User: What is the target? Here are the sequences.

Target: MDERRRGRELAADLRPSAGNLLRRGGAPRMISVFVPSQLTAYTGGVTRVQAQGGTVGAVLDDLDRAYPGLKFRVIDEQDRVRRHMRLFVGQEETRDVRRSIAPGEELLIFGALSGG

Starting binder: RLRRFARRLRRRVEELRRSPEIGLKLYLGVDVPMPDGTYYRIRAFLELVAPGEVSVMVLFQRIPPEGVYDEAEANSLDAVLAKIEEIARQ

Predicted complex (target, then binder):
């Protein structure tokens, strides 16, 4: 198996597992989001959460409604990803909040820790 | 499978450390079946952030046939290799 050829995969087999309060209207288009340990103080210690949205920005807006203050740890007031933050949709890094997130994709949020 | 991934990860990190191309990114992933019917999905995101300095960000997910994800991140090569050894003992 070639890791560099593990391209984009729209997997319908992702399972939300935590019993959390992500049923805000029972809507489809829930996006699974990984929250790094540097930010889990905002989520009460939970690293995997669900949010609504079709873009990175929309997902971050929804996360901020559920977890006030989380959005500004990730992007600034001009919607630019902060220098120490890295965002991935699937396997592809993005710094653009307008990046679409398709059903079955997920958003990964990392903080840069090594090397500084 | 785990040992092969660990060797490839070490190799890719060393290749990046020697690269002159600041900002170069590499991605590695593997799914590793476990004896209890679950599997680990391991995704590594590498970047050369300065001369000789490689950012290592790895997400470990343990995926049962149903239900709960068990996740851990590792942010250095040493932490990743330690987690891989932990998984190998299962």
């Amino acid at each position: 198996m070639d890791e560099r050829r593990r391209g984009r995969e729209l997997a319908a087999d992702l399972r939300p597992s935590a019993g959390n309060l992500l049923r805000r209207g029972g809507a489809p288009r829930m996006i699974s989001v990984f929250v790094p340990s540097q930010l889990t103080a905002y989520t009460g210690g939970v690293t995997r959460v669900q949010a609504q949205g079709g873009t990175v920005g929309a997902v971050l807006d929804d996360l901020d409604r559920a977890y006030p203050g989380l959005k500004f740890r990730v992007i600034d007031e001009q919607d630019r990803v902060r220098r120490h933050m890295r965002l991935f949709v699937g396997q592809e890094e993005t710094r653009d909040v307008r990046r679409s997130i398709a059903p079955g994709e997920e958003l990964l949020i990392f903080g840069a820790l090594s090397g500084g | 499978r785990l040992r092969r991934f660990a060797r490839r990860l070490r190799r890719r990190v060393e290749e990046l450390r020697r690269s002159p191309e600041i900002g170069l990114k590499l991605y590695l992933g593997v799914d590793v079946p476990m004896p209890d019917g679950t599997y680990y999905r391991i995704r590594a995101f590498l970047e050369l952030v300065a001369p000789g300095e490689v950012s290592v960000m790895v997400l470990f997910q343990r995926i049962p046939p149903e239900g709960v994800y068990d996740e851990a991140e590792a942010n250095s090569l040493d932490a990743v290799l330690a987690k891989i050894e932990e998984i190998a003992r299962q």

Expert: It is a MoaD/ThiS family protein from Caulobacterales, faced here by a 90-residue minibinder. All structures and binding outcomes that follow are computed predictions, not measurements.

User: What does the site look like?

Expert: The target's strands present hydrophobic F34, F88, L108 and F110. Around them lie its charged R48, R86, E93 and E106, a helical stretch at S37, and a loop spanning L10 to R15.

User: The starting binder is our reference. Its D31, on strand 1, has no lasting target contact. Would D31I tighten or loosen the predicted grip?

Expert: Tighten it. The pose shifts, but I31 finds no steady partner either, so contacts don't explain the gain. This mutant becomes the reference.

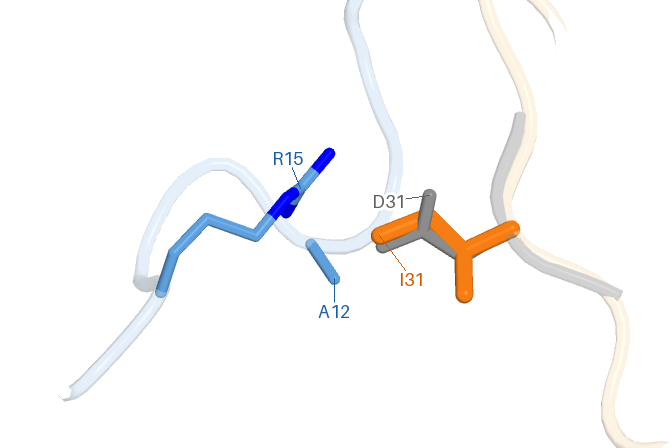
D31I near target A12 and R15, with the old side chain gray, the new one orange and target residues blue. Each close-up shows one of several predicted models, with close polar atoms joined by dashes; a bond that most other predictions lack is treated as absent in the text.

User: What happens to modelled binding with Y27T, F45I, E53G and M57L? Y27 rests on target L10 and Q91, F45 on target F88, Q91, L108 and F110, and M57 on target R86 and F110. E53 has no partner.

Expert: It gets much weaker, and no reliable pose emerges. Shrinking both aromatics may hollow out the interface, though no substitution can be singled out.

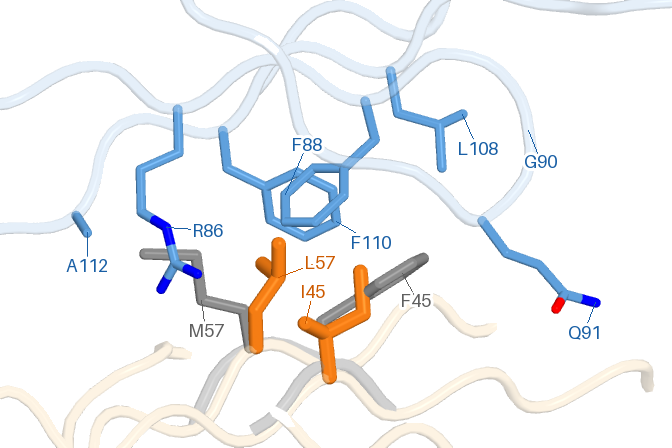
F45I and M57L overlaid on the earlier pose, by target R86, F88, L108 and F110.

User: E47, on strand 2, forms a salt bridge with target R86 but lies near the like-charged target E93. Is E47Q predicted to be better, worse or a tie?

Expert: A tie, so the reference stays. Q47 only brushes those residues. Losing an attraction and a repulsion together may cancel out.

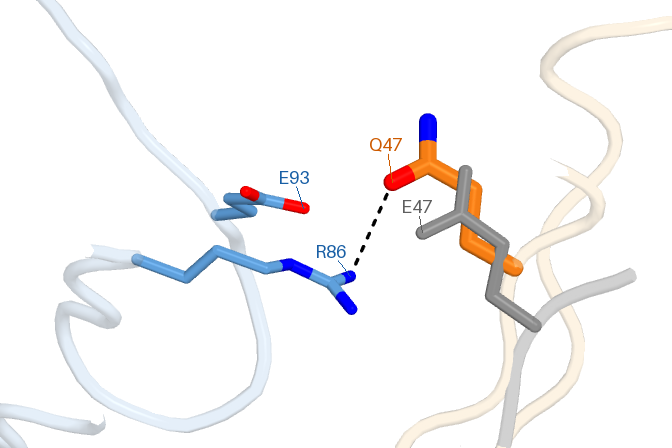
E47Q beside target R86 and E93.

User: Where does a mutant with R41A, F45M, E47R and M57K land? R41 pairs with target E106, E47 with target R86, and F45 and M57 cover the hydrophobic patch.

Expert: Far below the reference in predicted binding, with no dependable pose. Possibly the new positive charges clash with target R86 while hydrophobic cover is lost.

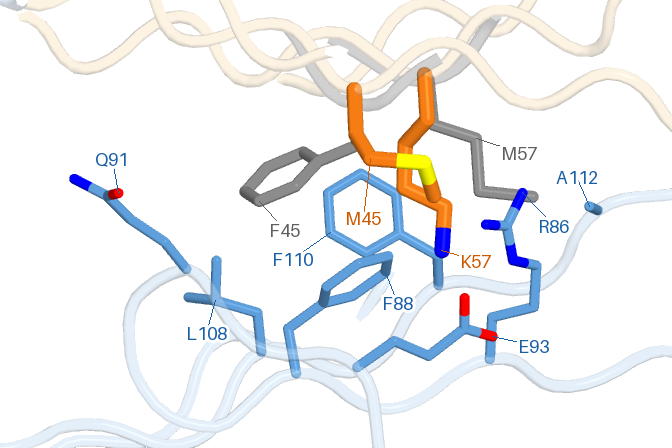
F45M and M57K overlaid on the earlier pose, by target R86, F88 and F110.

User: Is the binder improved by V30Q, E53Y, E71D and N75Y? E71 lies against target F34 and pairs with target R48. V30 grazes target L10, N75 grazes target Q38, F110 and G111, and E53 is free.

Expert: It appears not; predicted binding falls sharply and the placement is uncertain. The shorter D71 may not reach target R48, but the other substitutions could also be responsible.

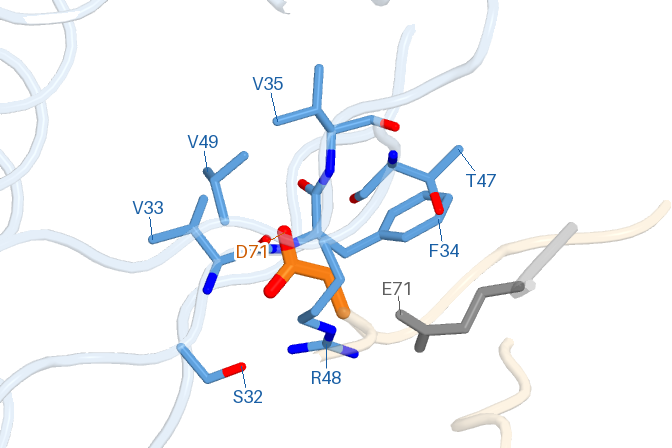
E71D overlaid on the earlier pose, by target F34 and R48.

User: Is F45W with N75F an upgrade? F45 sits in the hydrophobic patch, and loop residue N75 skims its edge.

Expert: More of a predicted sidegrade, and it isn't kept. In a different pose, W45 still meets target F88, L108 and F110 but loses Q91. F75 lies against target D13, R15, F110 and L113, with a backbone hydrogen bond to that D13. A larger aromatic seems tolerable at 45, at least in this pairing.

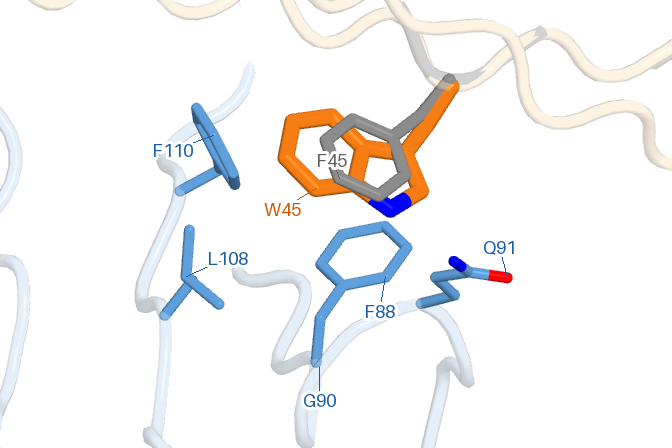
F45W among target F88, Q91, L108 and F110.

User: K25 pairs with target E93. E73, on strand 4, rests on target F34, P36 and F110 and hydrogen-bonds to the side chain and backbone of target S37. Would K25R with E73L tighten or loosen the modelled grip?

Expert: Loosen it greatly, leaving no trustworthy pose. Arginine keeps the charge, whereas leucine's side chain cannot hydrogen-bond, so E73L is the likelier cause.

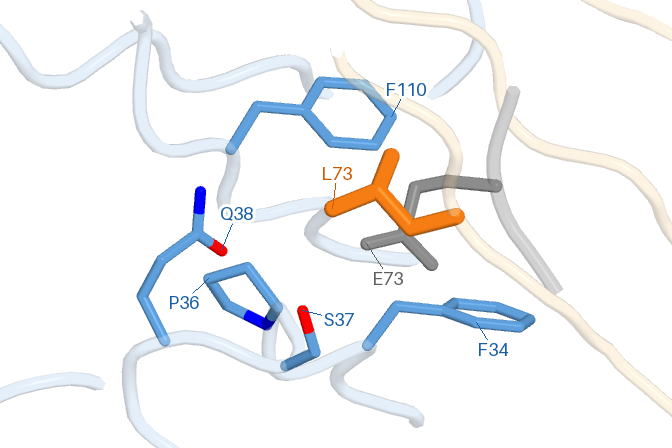
E73L beside target F34, P36, S37 and F110.

User: What happens with R8N and E47L? R8, on the binder's first helix, has no target partner, and E47 still bridges to target R86.

Expert: Predicted binding improves, and this becomes the reference. L47 leans on target R86, and as the pose shifts M57 gains target F88, though S55 loses its hydrogen bond to that arginine. Extra nonpolar contact may help, but R8N could contribute.

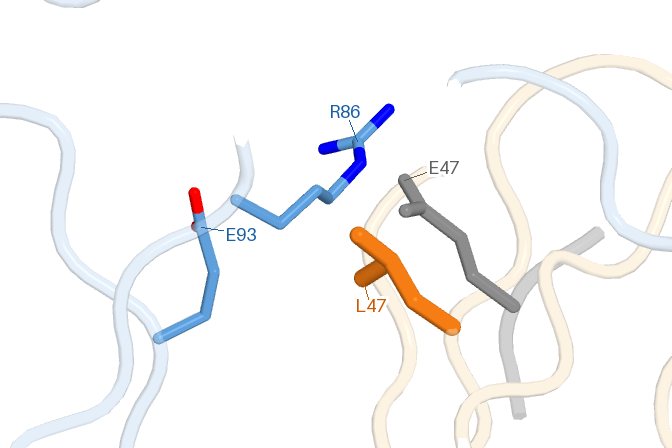
E47L beside target R86 and E93.

User: V49, on strand 2, just reaches target R86, and N75 brushes target Q38 and F110. Better, worse or tie for V49D with N75F?

Expert: Far worse, as predicted. The binder adopts a different pose in which neither new residue holds the target. Which one moves it is unclear.

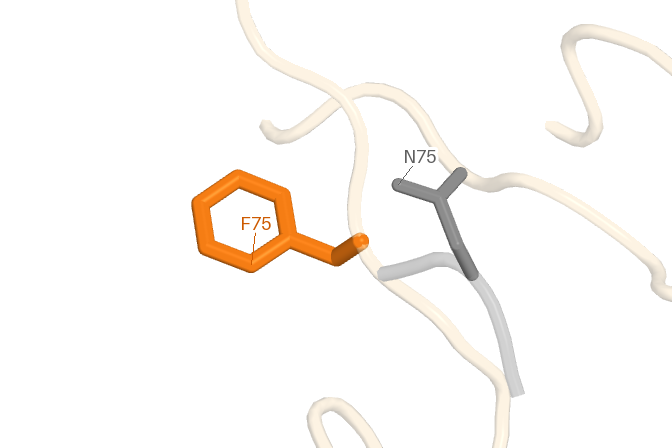
N75F, with no target residue close enough to draw.

User: Where does N75P alone land, replacing that same light contact?

Expert: Far below the reference in the predictions. The pose shifts and P75 has no steady partner. Proline restricts the backbone and lacks an amide hydrogen, so it may distort the loop just after E73.

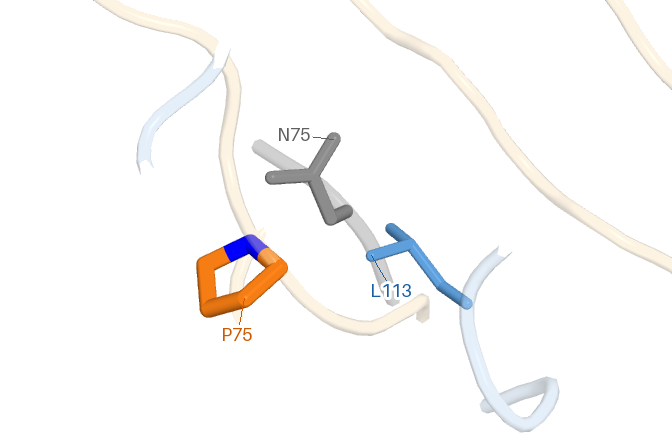
N75P near target L113.

User: Is the binder improved by I31E with V49D? I31 has no partner, and V49 skims target R86.

Expert: It appears so in the model, making this the reference. D49 forms a salt bridge with target R86, while L47 moves off it onto target F88 and E93. E31 has no steady contact. The bridge plausibly helps, though it didn't form alongside N75F, so context matters.

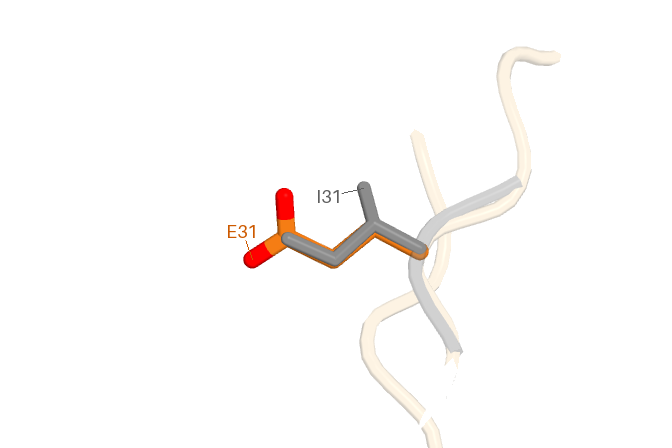
I31E, with no target residue close enough to draw.

User: Is R11F with L47H an upgrade? R11 is a helix residue without target contact, and L47 now rests on target F88 and E93.

Expert: No, a predicted downgrade. H47 hydrogen-bonds to target R86, but the leucine's contacts go, as does K25's salt bridge to target E93. Those losses may outweigh the new bond, and R11F's share is unknown.

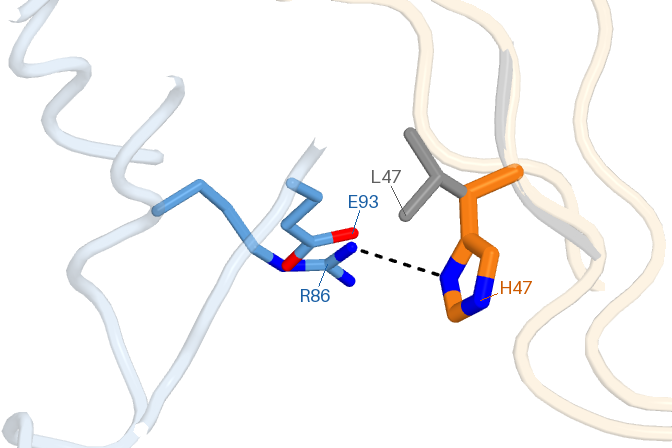
L47H beside target R86 and E93.

User: Would R1E, L47S, P64S and V68I tighten or loosen the predicted grip? Only L47 touches the target, at F88 and E93. The others are in loops.

Expert: Tighten it, and all four enter the reference. S47 hydrogen-bonds to target R86, I68 grazes target R48, and E73 settles against target S37. E1 and S64 have no partners. K25 nears the like-charged target R86 but keeps its bridge. Serine may offer histidine's bond with less crowding, though its effect isn't isolated.

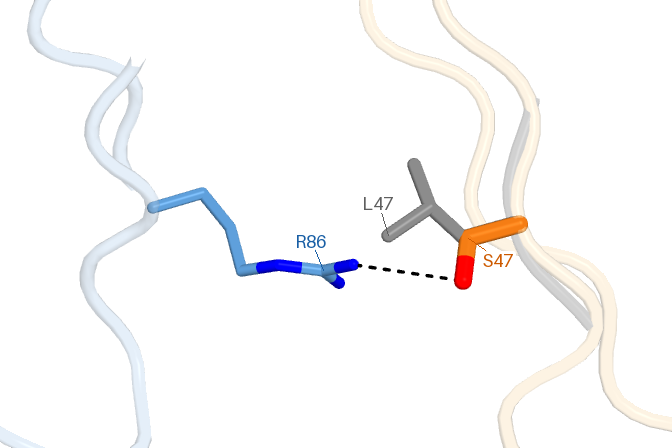
L47S beside target R86.

User: N75 now hydrogen-bonds to the backbone of target G111, and V32 has no target contact. What happens with V32A and N75P?

Expert: Predicted binding gets weaker, so the reference stands. Neither new residue holds the target, and although K25 gains contact with target E93, the bond to target G111 is gone.

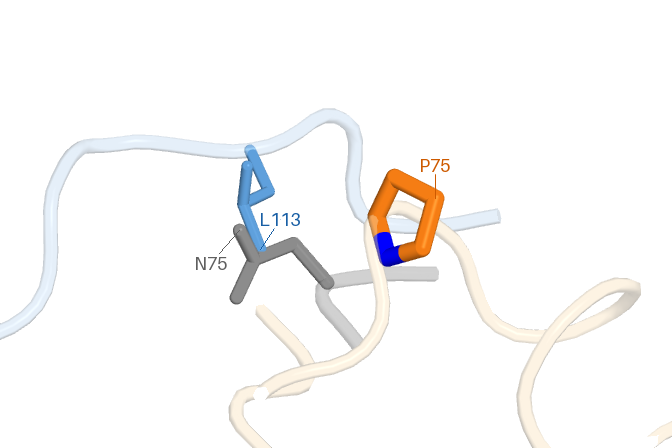
N75P, from the mutant with V32A, near target L113.

User: And N75P by itself, replacing that same G111-bonded asparagine: better, worse or tie?

Expert: Worse, by prediction. P75 merely brushes target L113, so proline suffices for a loss without V32A. Since it also hurt before the hydrogen bond appeared, loop shape probably matters too.

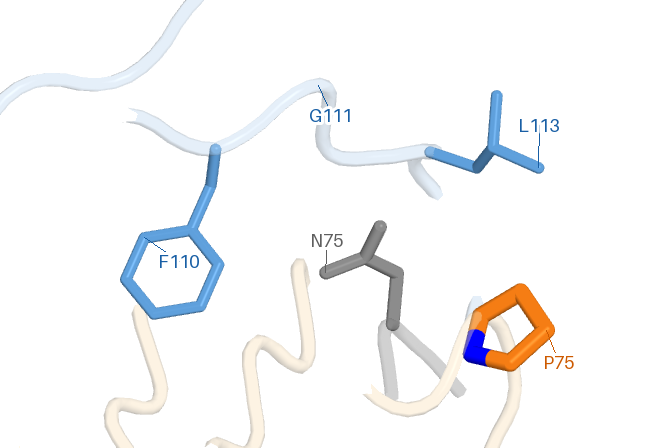
N75P near target F110, G111 and L113.

User: P20 is a loop residue with no target partner. Where does P20R land?

Expert: On par with the reference in predicted binding, and it isn't kept. R20 finds no partner either, which probably explains the indifference.

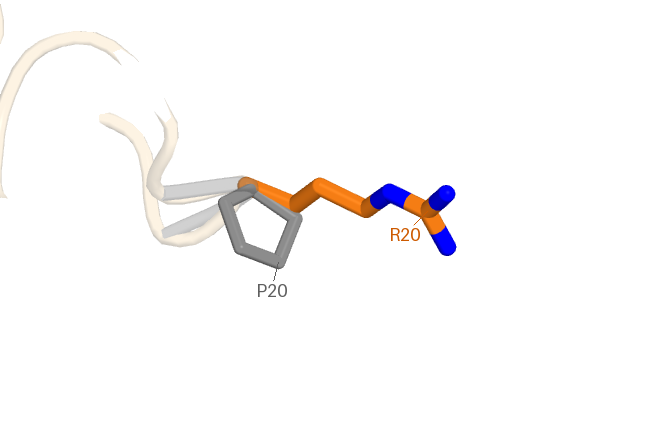
P20R, with no target residue close enough to draw.

User: R41, on strand 2, now lies against target L14, near the like-charged target R15. Is the binder improved by R41D?

Expert: It appears not; predicted binding drops steeply and no credible pose remains. Attraction to target R15 might have been expected. But aspartate may be too short to cover target L14, and could repel target E106, the arginine's earlier partner.

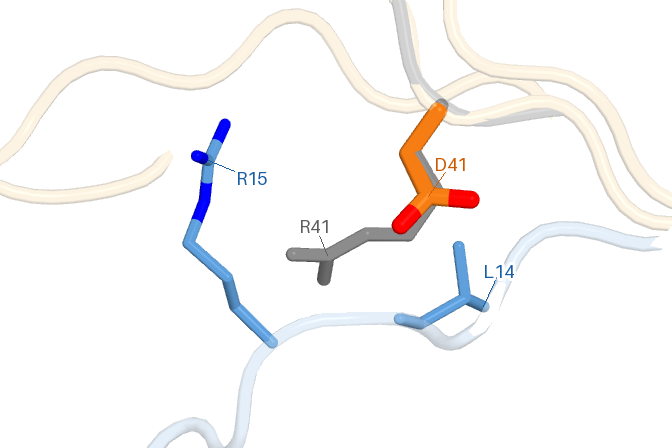
R41D overlaid on the earlier pose, by target L14 and R15.

User: Is L24E with G29A an upgrade? On strand 1, L24 has no target contact, and G29 skims target L10, A11 and A12.

Expert: No, a predicted sidegrade, and the reference stays. Neither new residue holds the target, suggesting that glycine's light touch contributes little.

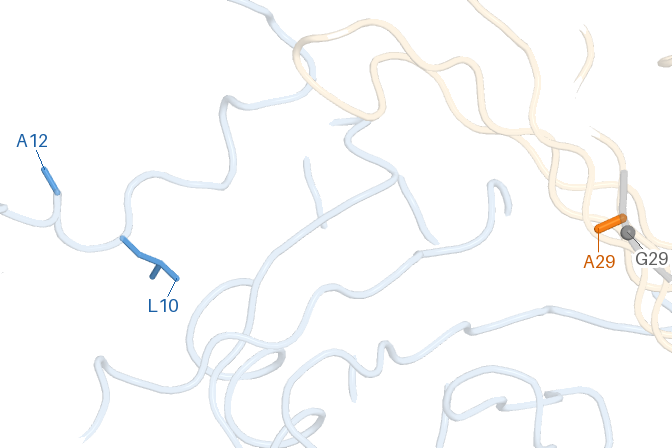
G29A near target L10 and A12.

User: Would I68L with E73Q tighten or loosen the modelled grip? I68 grazes target R48, while E73 nestles among target F34, P36, S37 and F110, hydrogen-bonding to that serine.

Expert: Loosen it greatly. L68 still grazes target R48. Q73 keeps target F34, P36 and the backbone bond to S37, but loses the serine's side-chain bond and F110. F45 also slips off target F110. Together with the E73L mutant, this suggests the carboxylate matters, although neither substitution comes alone.

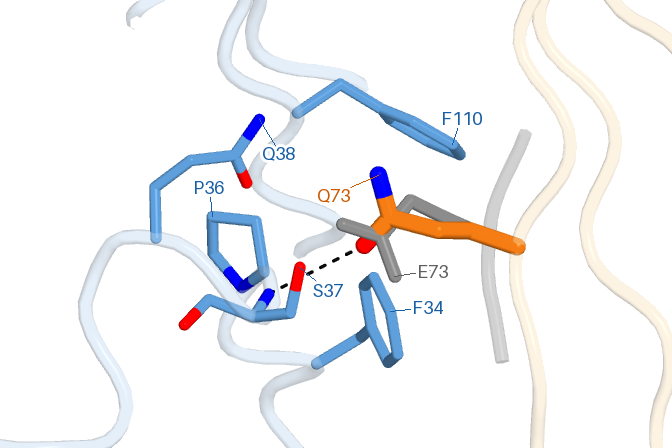
E73Q beside target F34, P36, S37 and F110.

User: Which design is best overall?

Expert: The current reference, predicted to bind far better than the start, with a confidently modelled interface. It carries R1E, R8N, D31E, E47S, V49D, P64S and V68I.

Final binder: ELRRFARNLRRRVEELRRSPEIGLKLYLGVEVPMPDGTYYRIRAFLSLDAPGEVSVMVLFQRISPEGIYDEAEANSLDAVLAKIEEIARQ

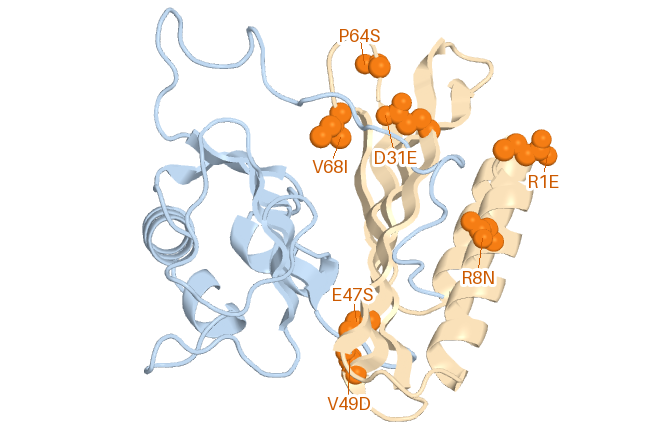
The final complex, with the target pale blue, the binder pale orange and side chains that differ from the start as orange spheres.

User: So what does this target want from a binder?

Expert: The predictions favor a sheet with a hydrophobic centre: an aromatic at 45, with M57 and L59, covering target F34, F88, L108 and F110, and Y27 against target Q91. Beside it, they favor glutamate at 73 for target S37, and asparagine at 75 for the backbone of target G111.

Around the rim, the best design meets target R86 with small polar S47 and S55 and acidic D49. It pairs K25 with target E93, R43 with target E106 and E71 with target R48, while the long R41 covers target L14. Many of these preferences rest on grouped substitutions or on modelled contacts alone.

The clearest things to avoid are proline at 75 and aspartate at 41. With less certainty, the predictions also disfavor removing the carboxylate at 73, shortening E71, or thinning the hydrophobic centre.